The target is a LysR family transcriptional regulator from Pseudomonadota, possibly just one domain of it. The site is a mostly helical surface with a few loop residues, and the binder is a nanobody.

Target sequence: MDRFLSIEAFVRVAETRSFAEAARQLGVTNSVVTHRVQQLERFIEAPLFHRSTRHVRLSEVGETYYKQCAEAVCMLTDLTAPMRG

Starting nanobody: QVQLVESGGGLVQAGDSLRVSCAGSGFAFRLYIMGWFRQAPGKEREFVASIFPAGVADYADSVRGRFTISRDNAESMMYLQMNSLKPEDTAVYYCAASSDVTGPLTRPEDVDYWGQGTQVTVSS

A model of the two together, with the target as the first chain:
């Protein structure tokens, strides 16, 4: 499992509130996004989203994990962002 | 002591572009959902754009396709690029921040911190 790709997918789903929109933004298929989120849920042994809702919503564990993961993704994105000057 | 300081407002002609900025200090900027609201004379403050910590954006329908919100977490800055400006875009633009990241920042009552505002005037 590529842990960073799974975390990136999770953060994008959380922020877009949509697996399909996350897939579009990441340039991958819906099944890839779903697989990456599932791998992360298996690793942490907890669901990151509520199972029975029509709308994508973070679980209680998902909210906590999102805050930690979003910071990590921002740090890595900043390292690869174009430099000014 | 939390501060949000807007800059970059001004007078422009319809069809022009303008970029406004917001500098945040005194809080963990990178952990907050950020947004822009605007208020025209005699109207209520209204949602313009919202941006999550990792950069996913949401827009009001009236500005979608014309405005682009962005953020630089390393510098604690947020921006609003406003293209194809219309006289209807004339308003005071406010920077907003909220620690509740479970949904986009679209309602004034959900805002934890406000900036002082910067005036954008679009002449016909």
């Amino acid at each position: 499992m590529d842990r960073f790709l799974s975390i990136e997918a999770f953060v994008r789903v959380a922020e877009t509130r949509s697996f399909a929109e996350a897939a579009r933004q990441l340039g991958v298929t819906n099944s890839v996004v779903t697989h990456r989120v599932q791998q992360l849920e298996r690793f942490i042994e907890a669901p990151l989203f509520h199972r029975s809702t029509r709308h994508v919503r973070l679980s209680e564990v998902g909210e906590t994990y999102y805050k930690q993961c979003a910071e990590a993704v921002c740090m890595l994105t900043d390292l690869t962002a174009p430099m000014r000057g | 002591q939390v501060q949000l300081v807007e800059s970059g407002g001004g007078l422009v002609q319809a069809g022009d572009s303008l970029r406004v900025s917001c500098a945040g200090s005194g809080f963990a900027f990178r952990l907050y959902i950020m947004g822009w609201f605007r208020q025209a004379p005699g109207k209520e403050r209204e949602f313009v754009a919202s941006i999550f910590p990792a950069g996913v954006a949401d827009y009001a329908d009236s500005v979608r396709g014309r405005f682009t919100i962005s953020r630089d977490n390393a510098e604690s800055m947020m921006y609003l690029q406003m293209n194809s400006l219309k006289p209807e875009d004339t308003a005071v633009y406010y920077c907003a921040a909220s620690s509740d990241v479970t949904g986009p920042l679209t309602r004034p009552e959900d805002v934890d911190y406000w900036g002082q505002g910067t005036q954008v005037t679009v002449s016909s």

Residues are numbered sequentially along each chain, not by an antibody scheme. All structures and outcomes here come from a computational model that judges predicted interfaces, and none is measured. Each trial alters the running best, initially the starting nanobody, and is compared with it.

What does R30F do in CDR1, the nanobody's first binding loop? Arg30 forms a salt bridge with the target's Glu71. The change is strongly disfavored by the calculation, and no reliable pose emerges. Phenylalanine offers neither a charge nor a hydrogen bond to the glutamate, which may explain the loss.

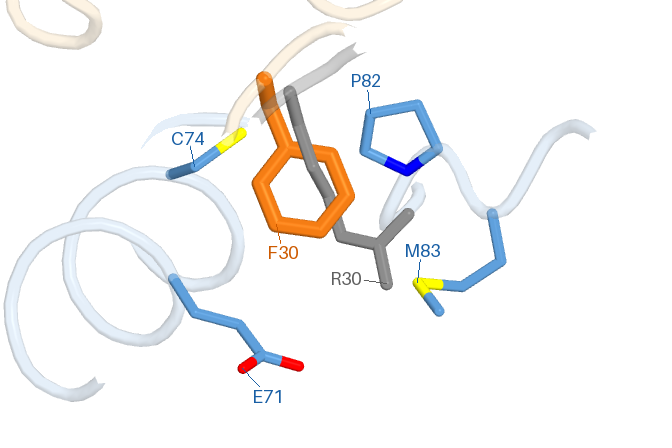
R30F near target Glu71 and Cys74, with the old side chain gray, the new one orange and target residues blue. Throughout, dashed lines are the polar contacts of just the one model drawn; the text follows the consensus of the predictions, so the two can differ.

How does V56F fare in CDR2? Val56 packs against the target's Glu15 and Thr16 and makes a backbone hydrogen bond to Glu15. The calculation disfavors the change by a wide margin. Phe56 keeps those contacts, and the binder's Val101 even reaches target Lys67, so the contacts do not explain the result.

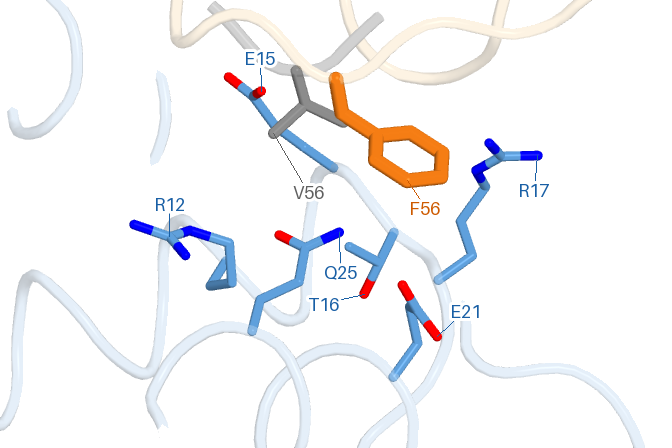
V56F with target Arg12, Glu15 and Thr16.

What happens with A54R+G55K? Both original CDR2 residues hydrogen-bond through the backbone to the target's Glu15. The pair is heavily disfavored, and the model cannot place the binder with confidence. Positive charge near a glutamate sounds attractive, but long charged side chains may fit this turn poorly. Neither change can be blamed separately.

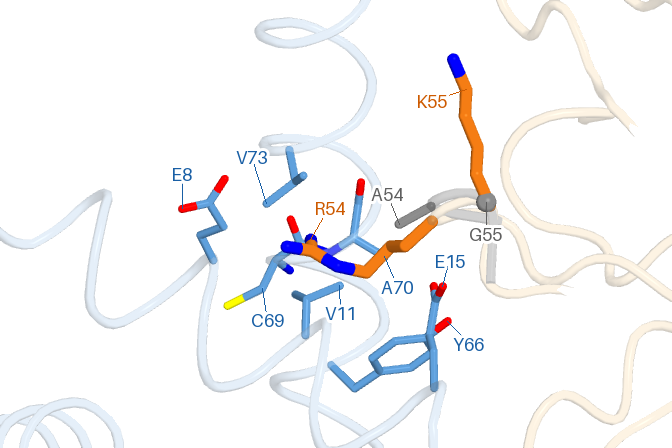
A54R+G55K laid onto the earlier pose, near target Val11, Glu15 and Tyr66.

And G55D on its own? Gly55 contributes a backbone hydrogen bond to the target's Glu15. This is strongly disfavored by the calculation, with no dependable pose. A likely cause is repulsion between the new aspartate and that glutamate.

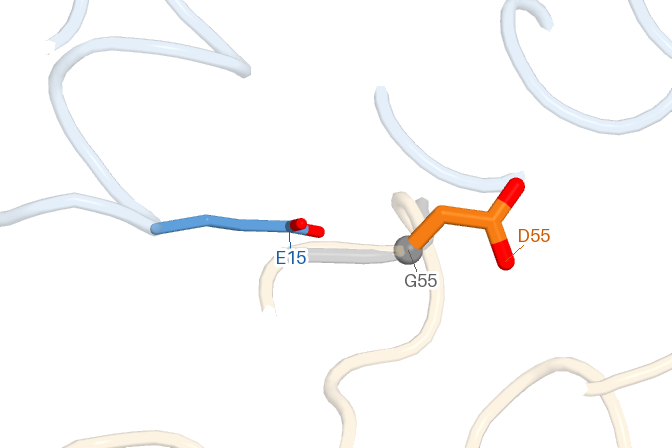
G55D laid onto the earlier pose, beside target Glu15.

What about V56L? Val56 rests on the target's Glu15 and Thr16, its backbone bonded to Glu15. Leucine is sharply disfavored and leaves the binder's placement uncertain. Since the larger phenylalanine also fares badly, this spot may suit valine's compact shape.

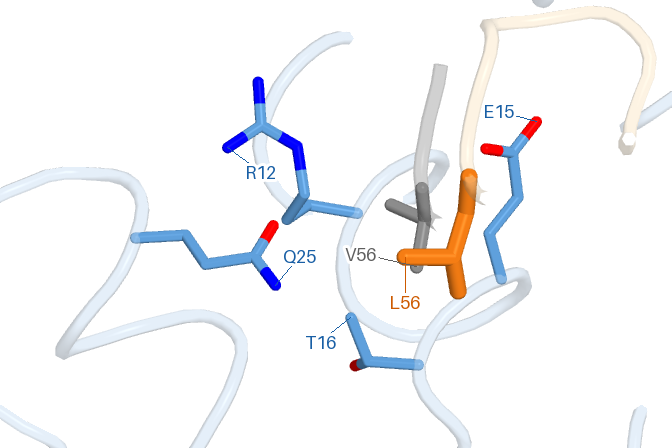
V56L near target Glu15 and Thr16.

How does CDR3 respond to P104W? Pro104 lies against the target's Arg17. The calculation strongly disfavors the change. Trp104 touches Thr16 as well as Arg17, and binder residues 101 to 103 gain backbone hydrogen bonds to Arg17, but the salt bridge from the binder's Asp58 to that arginine disappears. The new contacts apparently cannot make up for the lost charge pair or for proline's rigidity.

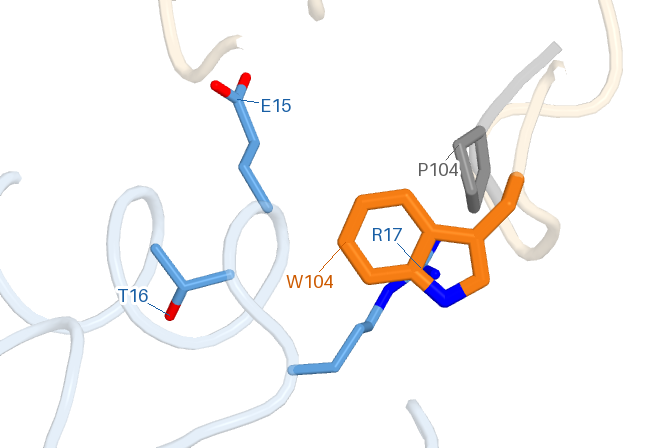
P104W with target Thr16 and Arg17.

What comes of F52W+P104K? Phe52 in CDR2 packs against the target's Glu15 and Arg17, and Pro104 against Arg17. The combination is heavily disfavored and yields no trustworthy pose. Lysine would put a positive charge beside Arg17, a plausible problem, though this trial cannot separate the changes.

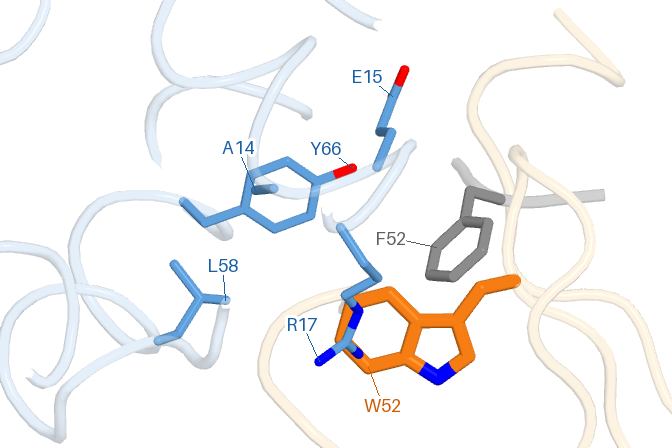
The F52W change near target Glu15, Arg17 and Tyr66.

How does R30Y compare? It replaces the arginine that pairs with the target's Glu71. The change is plainly disfavored by the calculation, though less severely than R30F. Tyr30 packs against Glu71 and Cys74, but that packing probably falls short of the salt bridge it displaces.

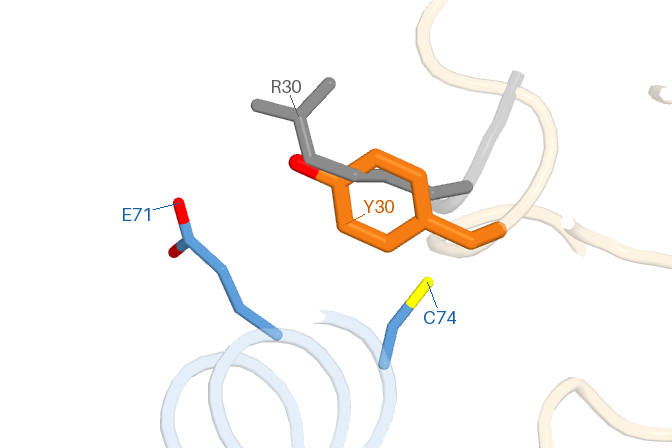
R30Y with target Glu71 and Cys74.

What is the effect of P53S+A54K? Pro53 only grazes the target's Glu15, Tyr66, Ala70 and Cys74, while Ala54 makes its backbone bond to Glu15. The calculation disfavors the pair strongly and finds no convincing pose. Serine may loosen the loop, or lysine may sit badly among nonpolar neighbors; either could be responsible.

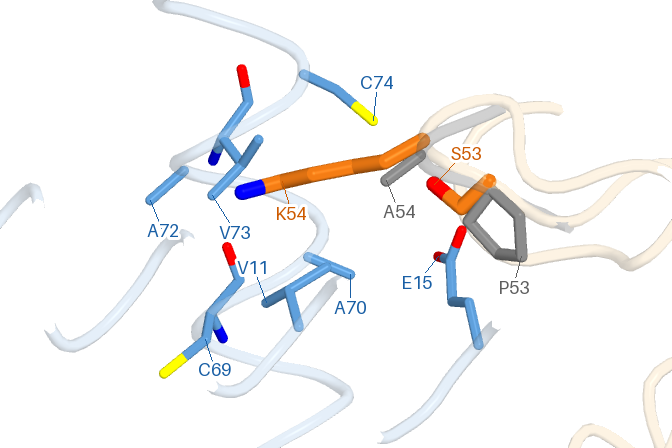
P53S+A54K laid onto the earlier pose, near target Val11, Glu15 and Ala70.

What does A54F do? Ala54 engages the target through its backbone hydrogen bond to Glu15. The change is clearly favored by the calculation and becomes the running best. Phe54 keeps the bond and packs against the target's Val11, Glu15, Tyr66, Ala70 and Val73. The binder's Leu31 also reaches Ala70, although Arg30 loses its salt bridge with Glu71. The ring probably fills a largely hydrophobic hollow that alanine leaves empty, which would also fit the poor showing of the pairs containing arginine or lysine here.

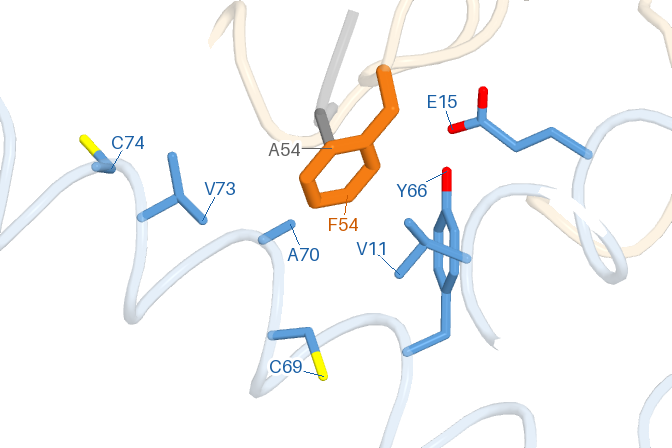
A54F among target Val11, Glu15, Tyr66, Ala70 and Val73.

With Phe54 in place, how does S99Y fare? Ser99 in CDR3 just brushes the target's Lys67. The calculation rates the change about even, and it is not kept. Tyr99 packs against Lys67 and makes a backbone hydrogen bond to it, and the binder's Val101 touches it too. Contact with a flexible surface lysine may simply be worth little.

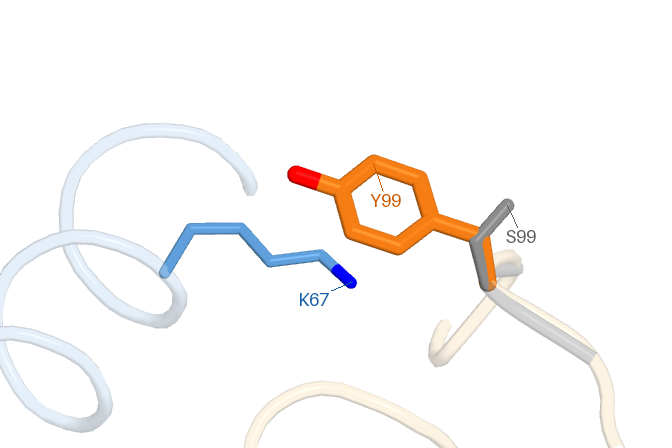
S99Y beside target Lys67.

What follows from F52L? In the running best, Phe52 leans on the target's Glu15. Leucine is strongly disfavored. It still touches Glu15, and the binder's Val56 reaches target Arg12, but both Asp58 and Pro104 of the binder lose hold of Arg17. An aromatic ring at position 52 may help organize that part of the interface.

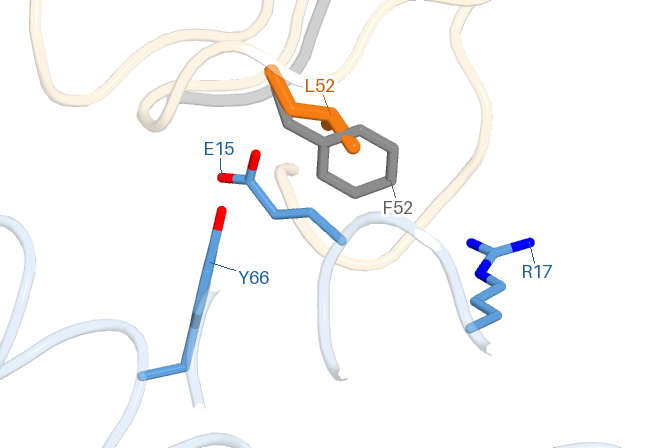
F52L with target Glu15, Arg17 and Tyr66.

And G55R? Gly55 still makes its backbone bond to the target's Glu15. The calculation is essentially indifferent, so glycine stays. Arg55 keeps that bond and adds no salt bridge. The position can evidently hold a side chain in this design, which suggests that charge, more than size, is aspartate's problem in G55D.

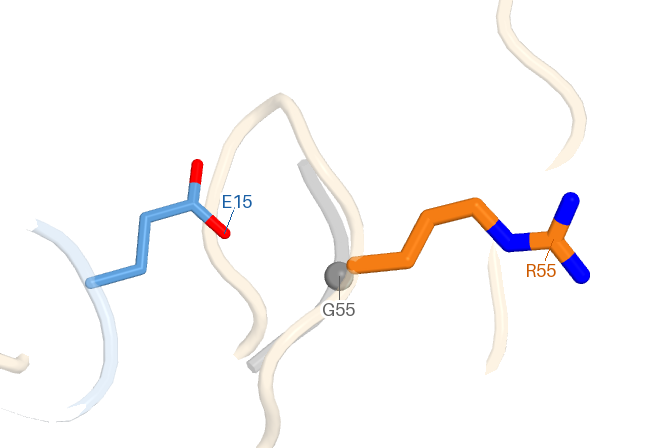
G55R beside target Glu15.

How does V56L fare now that Phe54 is present? Val56 has the same packing on the target's Glu15 and Thr16 and the same backbone bond. Once again the calculation strongly disfavors leucine and gives no reliable pose. The added packing at position 54 does not appear to relax the demands here.

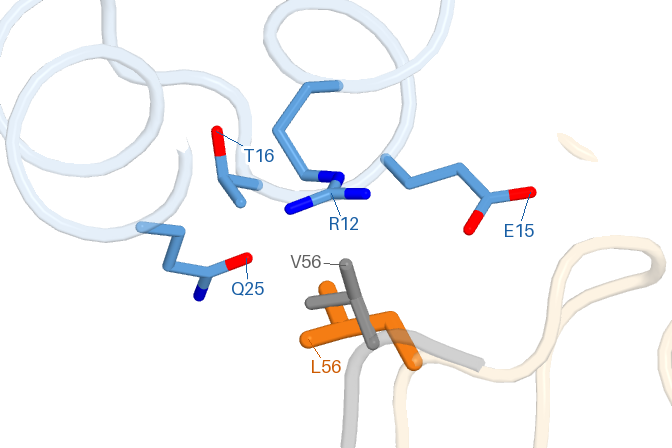
V56L near target Arg12, Glu15 and Thr16.

What about L31F+V56I? Leu31 in CDR1 touches the target's Ala70 and Glu71, and Val56 sits against Glu15 and Thr16. Together the changes are heavily disfavored. Phe31 keeps the same partners, while Ile56 retains valine's contacts and adds Arg12, so the contacts offer no explanation. The result fits a dislike of extra bulk at 56, but Phe31 could equally be the cause.

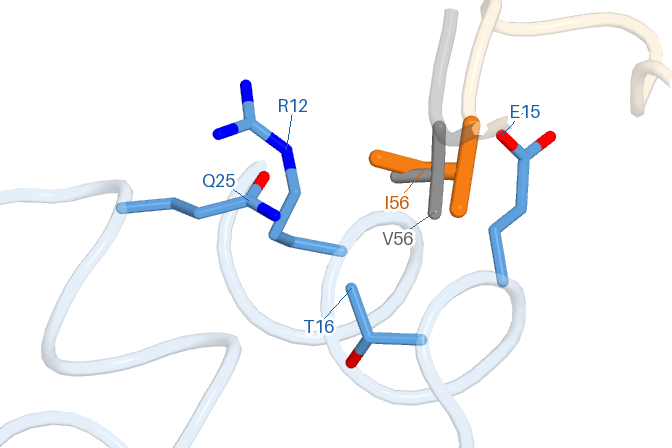
The V56I change with target Arg12, Glu15 and Thr16.

What happens with F52W+P53L? Phe52 packs against the target's Glu15, and Pro53 now against Tyr66. The calculation clearly favors the pair, and both changes join the running best. Trp52 keeps the packing and hydrogen-bonds to the backbone of Glu15, while Leu53 packs against Tyr66 and makes backbone hydrogen bonds with Glu15 and Tyr66. In CDR3, Ser99 gains a backbone bond to target Lys67, and Val101 touches Glu63 and Lys67. Tryptophan's ring and leucine's backbone each supply an NH donor that the old residues lack, a plausible benefit, though the credit cannot be divided.

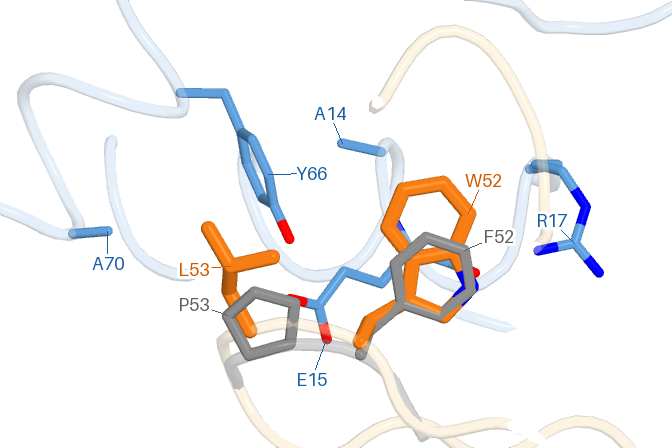
F52W+P53L with target Glu15, Arg17, Tyr66 and Ala70.

How does R30H do in this setting? Arg30, no longer paired with the target's Glu71, now rests against Cys74. Histidine is plainly favored by the calculation and is carried forward. His30 hydrogen-bonds to Glu71 and packs against both Glu71 and Cys74, while the binder's Leu31 loses its contact with Glu71. A small polar ring seems to combine packing with a bond that neither Phe30 nor Tyr30 shows. Those changes, however, displace an intact salt bridge, so the comparison is imperfect.

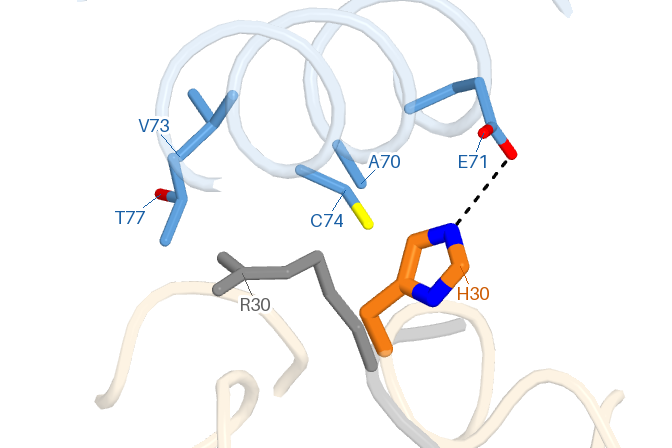
R30H with target Glu71 and Cys74.

What comes of L31M+P104L? Leu31 touches the target's Ala70, and Pro104 its Arg17. The pair is clearly disfavored. Met31 adds Lys67, Leu104 stays on Arg17, and the binder's Thr102 reaches Glu63. But His30 stops packing against Glu71, and Trp52 loses its hydrogen bond to Glu15 and its contact with Tyr66. Either change may shift the binder enough to disturb these more useful interactions.

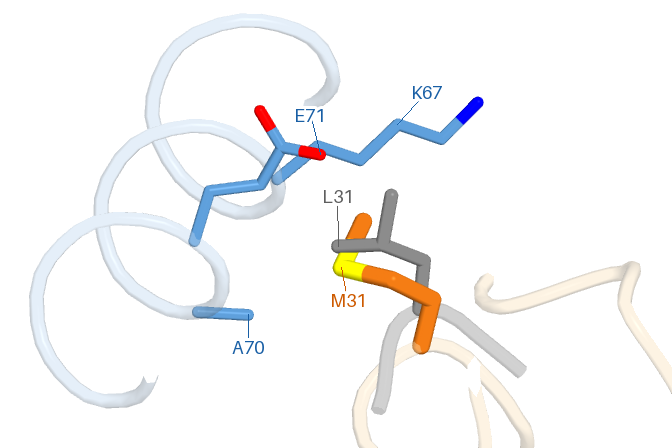
The L31M change near target Lys67, Ala70 and Glu71.

And L31W+D58W? Leu31 rests on the target's Ala70, while Asp58 in CDR2 forms the salt bridge with Arg17. The calculation disfavors this by a large margin. Trp31 trades Ala70 for Lys67, and His30 loses its packing against Glu71. Trp58 bonds to the backbone of Glu15 and packs against Thr16 and Arg17, and the binder's Thr102 gains a backbone bond to Arg17. Losing the salt bridge is a likely cost, although Trp31 may share the blame.

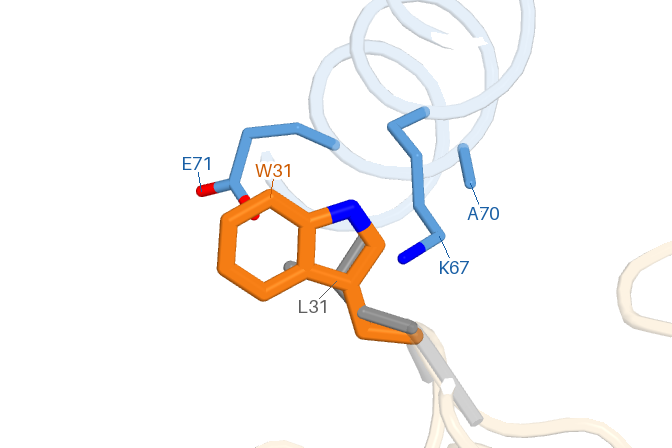
The L31W change near target Lys67, Ala70 and Glu71.

The best design overall carries R30H+F52W+P53L+A54F. It is strongly favored over the starting nanobody by the calculation, and its interface is predicted with confidence.

Final nanobody: QVQLVESGGGLVQAGDSLRVSCAGSGFAFHLYIMGWFRQAPGKEREFVASIWLFGVADYADSVRGRFTISRDNAESMMYLQMNSLKPEDTAVYYCAASSDVTGPLTRPEDVDYWGQGTQVTVSS

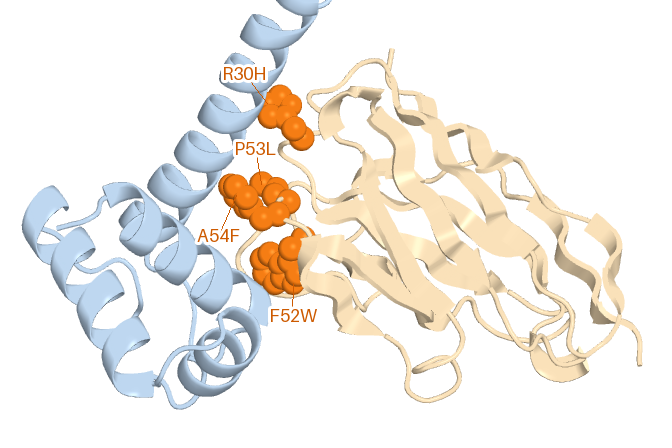
The final complex, with the target pale blue, the binder pale orange and the side chains that differ from the start as orange spheres.

What, then, does this target want from a binder? The predictions favor an interface centered on CDR2, where residues 52 to 56 wrap the target's Glu15 in hydrogen bonds, mostly through the backbone. They favor a hydrophobic ring at 54, where phenylalanine settles among the target's Val11, Tyr66, Cys69 and Ala70, along with tryptophan at 52 and leucine at 53 as a pair. Position 55 can remain glycine, and 56 does best as compact valine.

Around that core, the predictions favor the binder's Asp58 and Pro104 against target Arg17, and a polar partner for Glu71 at position 30, which in the final setting is histidine. Leu31 covers target Ala70, and Val101 lies against Glu63, Tyr66 and Lys67.

They disfavor negative charge at 55, larger side chains at 56 and leucine in place of the ring at 52. Long positive side chains at 54 and replacements for Leu31 also fare poorly, though they appear only in pairs. Every variant that loses the salt bridge between Asp58 and Arg17 is strongly disfavored, whatever contacts it gains in exchange.